The binder covers a mostly helical face of an acyl carrier protein from Microbacteriaceae, where hydrophobic and small polar side chains lie between an arginine and a group of acidic residues. The binder is a nanobody (VHH) of 116 residues, numbered sequentially along the chain rather than by an antibody scheme.

Target sequence: MTDVLLALKRIISTYSDLPSERVGEASTLAELDVDSIFAVELILEIEQLFGVRLSLDEIVADETLGMLADRIINHS

Starting design: QVQLQESGGGLVQPGGSLRLSCAASGDVFRIKAGGWYRQSPGKQRELVATIFRDGFALHVYSVKGRFTISRENAKNAWYLQMNSLKPEDTGVYYCHARMGRDDESWGQGTQVTVSS

Every structure and every change in binding described here is computed, not measured.

At the start, the binder's CDR2 lays F52, F56 and L58 along the target's first helix, and its D54 pairs with target R10. Binder K32 in CDR1 and R98 and R101 in CDR3 gather around target T14 and Y15, while the framework meets target Q48 and L49. Each design is made from the best so far, the incumbent, and compared with it. Replacements always refer to the binder.

Following K32Y and R98Q, the target is predicted to be bound far worse than by the incumbent. Binder K32 had hydrogen-bonded to the backbone of target S13 and S16, and binder R98 had rested against target T14 and Y15. The variant has no reliable pose, so neither replacement can be singled out.

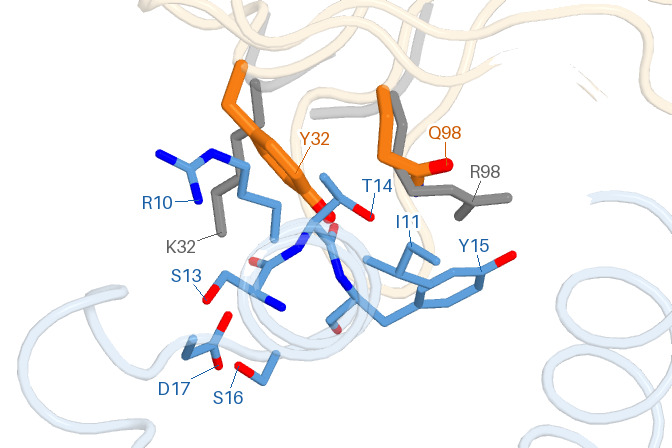
K32Y and R98Q are laid onto the incumbent's pose near target S13 to S16, with old side chains gray, new ones orange and target residues blue. Only one of the repeated predictions is pictured each time, with dashes for its possible hydrogen bonds; the text goes by what most predictions agree on, which may be fewer bonds.

With F52Y and R101H, the design is modelled as a worse binder than the incumbent. Binder Y52 keeps the contacts with target R10, I11 and T14. Binder H101 still touches target Y15 and reaches F38 and E41, but gives up the arginine's backbone hydrogen bonds and its salt bridges to target D33 and D35. These losses may explain the decline, along with a lost backbone bond between binder Y61 and target Q48.

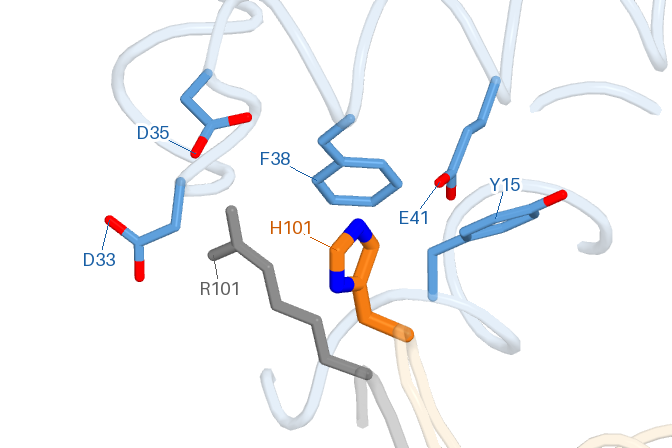
R101H is shown with target Y15, D33, D35, F38 and E41.

With L58F and R101F applied, predicted binding is greatly reduced, and no dependable pose emerges. Binder L58 had sat among target A7, I11 and L49, where a rigid ring may fit poorly. At binder position 101, phenylalanine has no polar group to offer target D33 and D35.

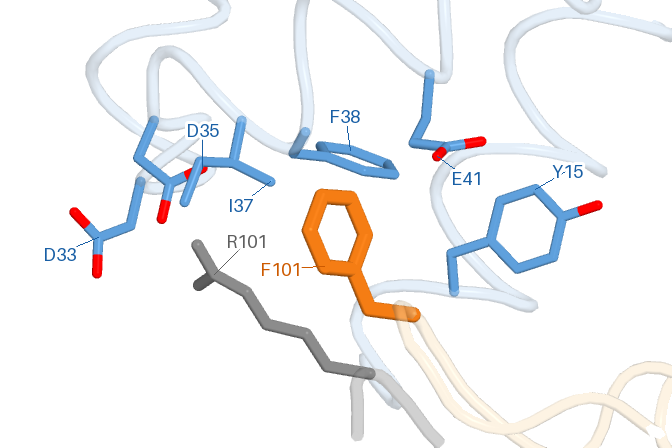
R101F appears beside target Y15, D33, D35 and F38.

Judged against the incumbent, the F52Y and G100R design has a computed hold that is about as firm, and it is not kept. Binder Y52 now contacts only target R10, while R100 in CDR3, like the glycine, merely grazes target T14 and Y15. Changes elsewhere may cancel out: binder K32, for example, trades its bond to target S16 for a salt bridge with D17.

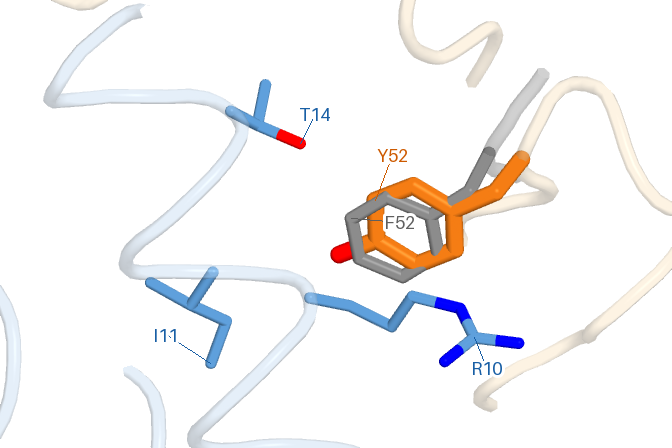
F52Y is shown with target R10, I11 and T14.

The predicted grip of the R98G and R101S design loosens sharply, leaving its placement uncertain. Both CDR3 arginines had lain against target Y15. Glycine and serine are probably too small to cover that ring or reach toward target D33 and D35.

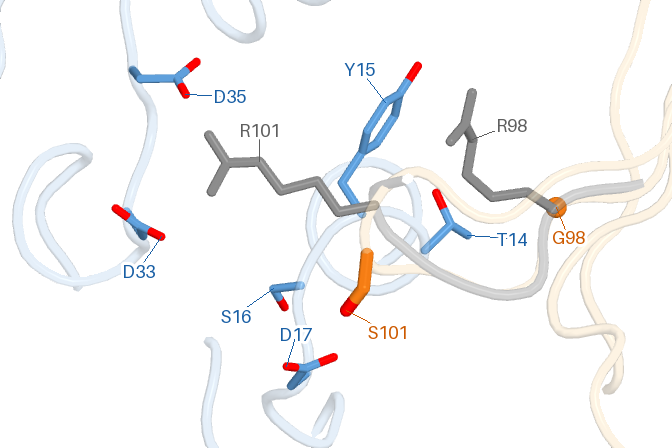
R98G and R101S are laid onto the incumbent's pose near target T14, Y15, D33 and D35.

Once F52Y and L58I are introduced, the nanobody is expected to become a much weaker binder. Both original side chains had touched target I11, and the new contacts cannot be established. F52Y was tolerated alongside G100R, which casts suspicion on the isoleucine without isolating it.

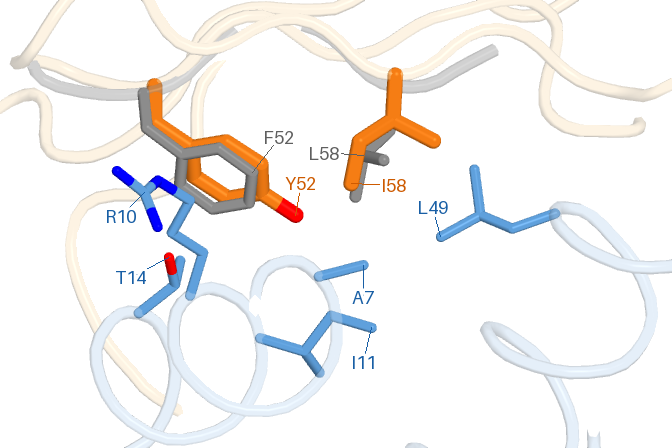
F52Y and L58I appear with target A7, R10, I11, T14 and L49.

Following F52E and R101L, modelled binding is far worse than the incumbent's, with no trustworthy pose. Glutamate puts a charge where a ring had covered target I11, and leucine cannot reproduce the arginine's side-chain bonds to target D33 and D35. Either mismatch could be costly.

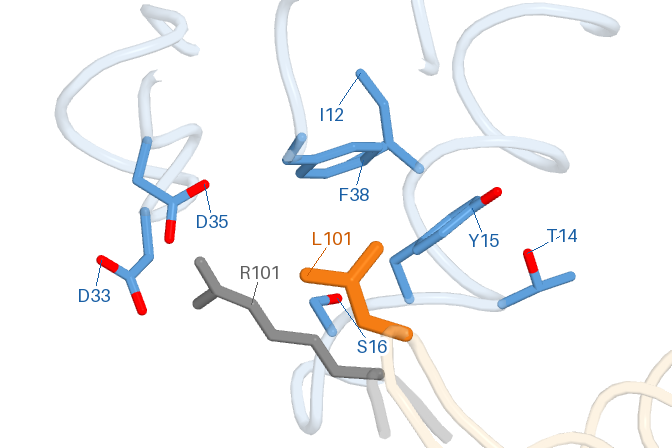
R101L is laid onto the incumbent's pose near target Y15, D33 and D35.

The G100Y and R101L design is a far worse binder than the incumbent in the prediction, and its position is unresolved. Binder G100 had hardly met the target, but tyrosine there may restrict the loop, while leucine again removes the charge facing target D33 and D35.

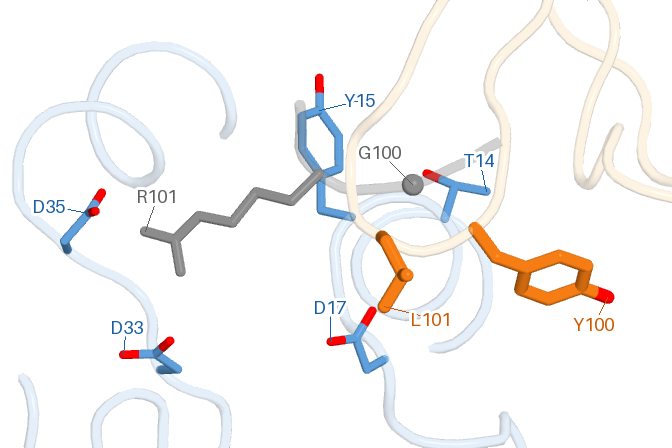
G100Y and R101L are overlaid on the incumbent's pose beside target T14, Y15, D33 and D35.

With F52D and D54Y applied, computed binding falls steeply. The pair removes both the ring lying over target R10, I11 and T14 and the carboxylate paired with R10. Swapping the places of aromatic and acid within CDR2 apparently does not compensate, though there is no reliable structure to show why.

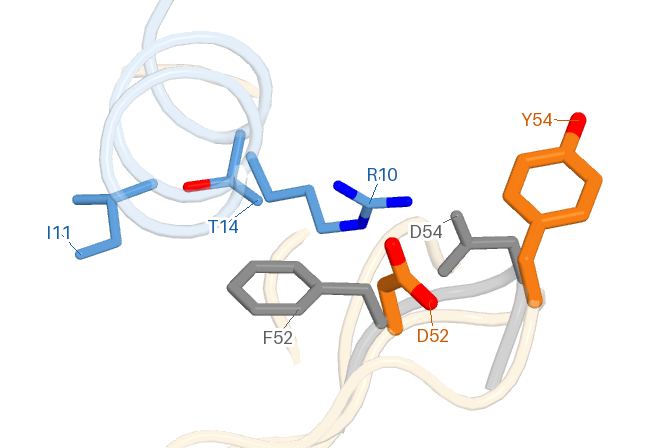
F52D and D54Y are laid onto the incumbent's pose near target R10, I11 and T14.

Against the incumbent, the K32R and G100N design's predicted hold is firmer. Binder R32 hydrogen-bonds to the backbone of target T14 and S16, where lysine had bonded to S13 and S16, and adds a salt bridge with target D17. Its broad guanidinium group plausibly suits a helix end with an acid nearby. Binder N100 only brushes the target, though it could affect loop shape. Both replacements are carried forward in the new incumbent.

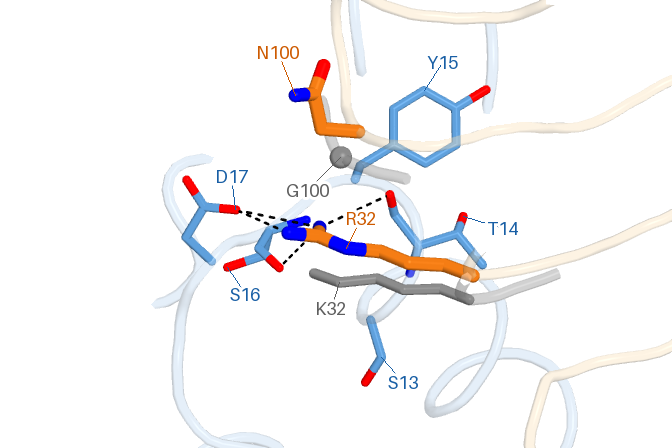
K32R and G100N are shown with target S13, T14, Y15, S16 and D17.

The modelled grip of the A33S and L58I design loosens greatly. Binder S33 in CDR1 scarcely touches target T14, much like the alanine, while binder I58 keeps target A7 and L49 but loses I11. Binder R32 also loses its bonds to the target backbone, and binder F52 leaves target T14. The disturbance thus seems to spread beyond the replaced residues.

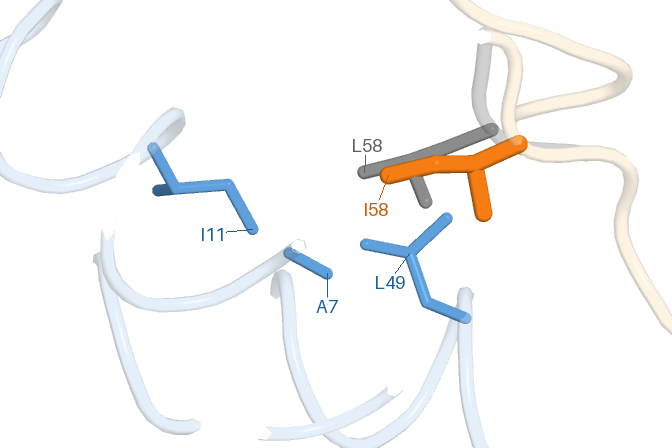
L58I appears with target A7, I11 and L49.

Once F52L and F56M are introduced, the design is predicted to bind much more weakly and cannot be placed with confidence. The two binder rings had lain against target R10 and its helical neighbours. Both replacements are hydrophobic, which suggests that flat aromatic shape matters at one or both positions.

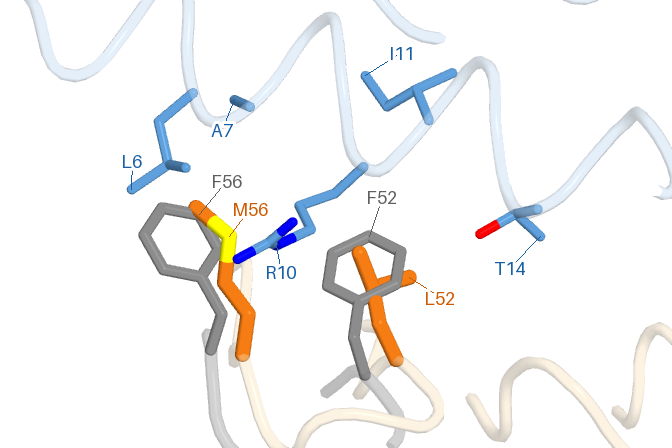
F52L and F56M are shown with target L6, A7, R10, I11 and T14.

Following F52V and R98L, the target is expected to be bound far less well than by the incumbent. Binder F52 and R98 had both leaned on target T14. Shorter, branched side chains may leave it uncovered, but the pose is too uncertain to confirm this.

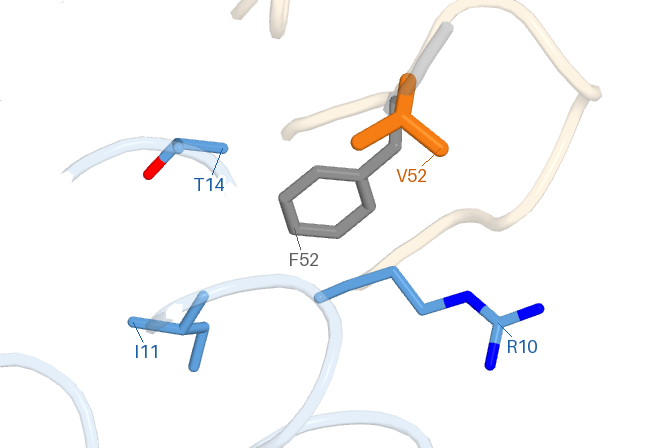
F52V is overlaid on the incumbent's pose beside target R10, I11 and T14.

The L58F and M99N design is computed to be a far worse binder than the incumbent, with no settled pose. Binder M99 in CDR3 had only skimmed target T14, whereas binder L58 had nestled against target A7, I11 and L49. A poorly fitting ring is again plausible, although a change in CDR3 shape is also possible.

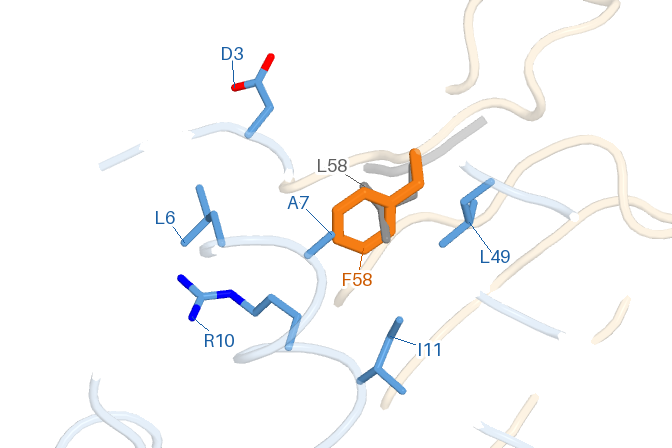
L58F appears among target A7, R10, I11 and L49.

With R32H and N100Q applied, predicted binding is much reduced, and the new contacts are unclear. Histidine is shorter than arginine and mostly neutral, so it probably cannot span the target's helix end and D17. Binder N100 had little direct contact to lose.

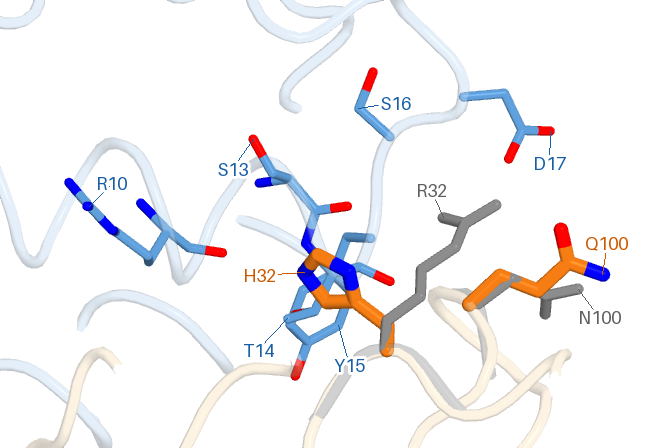
R32H and N100Q are laid onto the incumbent's pose near target T14, Y15, S16 and D17.

Compared with the incumbent, the N100Y and R101E design has a far looser modelled hold and no credible pose. In the incumbent, binder R101 rests on target Y15 and pairs with D35. Glutamate would likely be repelled there, and the effect of the neighbouring tyrosine cannot be separated out.

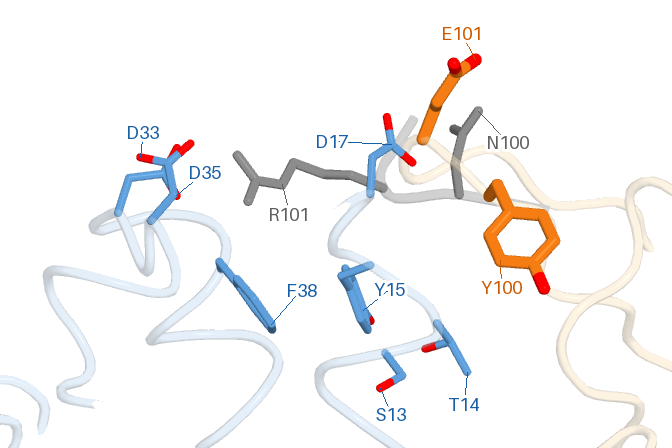
N100Y and R101E are overlaid on the incumbent's pose beside target T14, Y15, D33 and D35.

The computed grip of the R98E and R101D design slackens severely. Two acids replace the arginines around target Y15, close to target D33, D35 and E41. Charge repulsion is a reasonable inference, though no dependable arrangement is available to inspect.

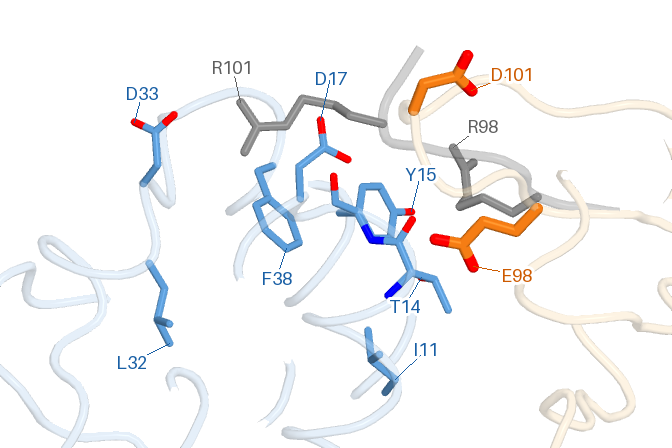
R98E and R101D are laid onto the incumbent's pose near target T14, Y15, D17 and D33.

Once R101Q and D102Y are introduced, the nanobody becomes a tighter binder in the prediction. Binder Q101 gives up the salt bridge but hydrogen-bonds to the backbone of target D33 and D35, forms a main-chain bond with target Y15, and lies against Y15, V34 and F38. Binder Y102 also meets target F38, where the aspartate had no steady contact. The amide's bonds, the added ring and the removal of an acid near an acidic surface may all contribute. This design becomes the incumbent.

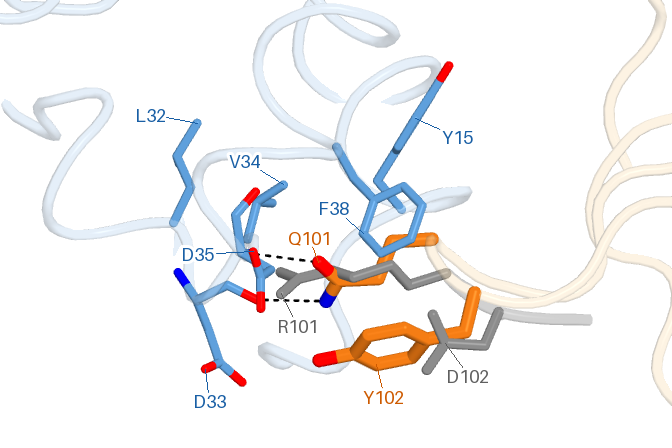
R101Q and D102Y are shown with target Y15, D33, V34, D35 and F38.

Following G34V and L58M, the target is predicted to be bound better than by the incumbent. Binder M58 keeps target A7 and L49 and exchanges I11 for F50, perhaps because a flexible, unbranched chain fits well between the helices. Binder position 34 in CDR1 has no lasting target contact before or after, so any contribution from valine is presumably indirect. Both replacements are kept.

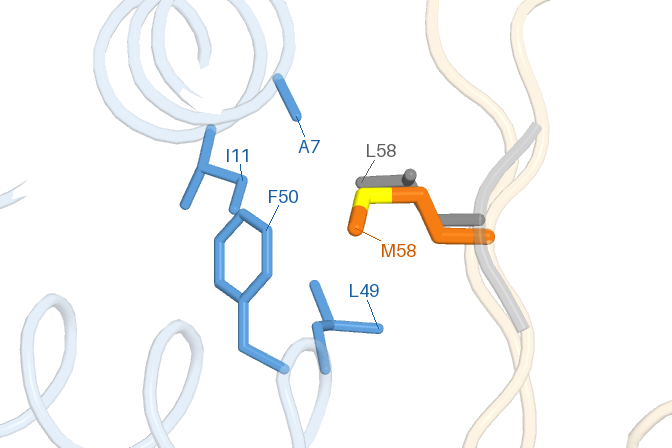
L58M appears with target A7, I11, L49 and F50.

This last design is the best overall. It carries K32R, G34V, L58M, G100N, R101Q and D102Y, and its predicted binding is far better than that of the starting design.

Final design: QVQLQESGGGLVQPGGSLRLSCAASGDVFRIRAVGWYRQSPGKQRELVATIFRDGFAMHVYSVKGRFTISRENAKNAWYLQMNSLKPEDTGVYYCHARMNQYDESWGQGTQVTVSS

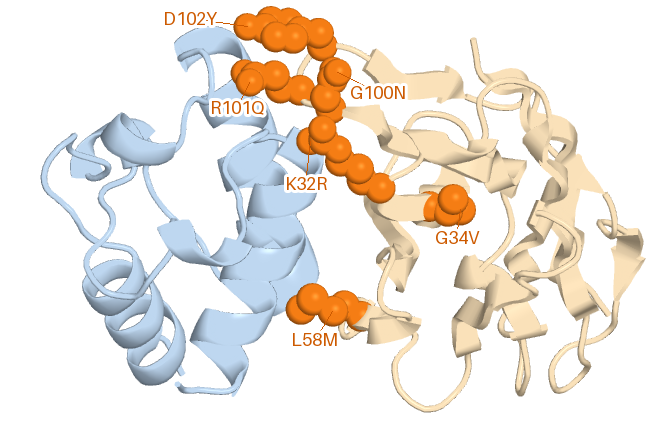
The whole final complex is shown with the target pale blue, the binder pale orange and the side chains that differ from the start as orange spheres.

Along the target's first helix, the predictions favor aromatic rings at binder positions 52 and 56, with an acid at 54 facing target R10. At binder position 58 they favor a flexible hydrophobic chain, methionine or leucine, against target A7 and L49. At the helix end they favor a long, positive hydrogen-bond donor at binder position 32, where arginine reaches both the target backbone and D17.

In CDR3, the favored design keeps R98 against target T14 and Y15, where it also ends up paired with target E41. Binder position 101 appears to need a long polar side chain that covers target Y15 and donates hydrogen bonds to the loop from D33 to D35. Positive charge is optional there, at least when glutamine comes with binder Y102 on target F38.

The predictions disfavor acids at binder positions 98 and 101, small or purely hydrophobic residues at 101, nonaromatic residues at 52, phenylalanine or isoleucine at 58, and tyrosine or histidine at 32. Because every replacement comes paired with another, these preferences are inferred from combinations and are best supported where they recur with different partners.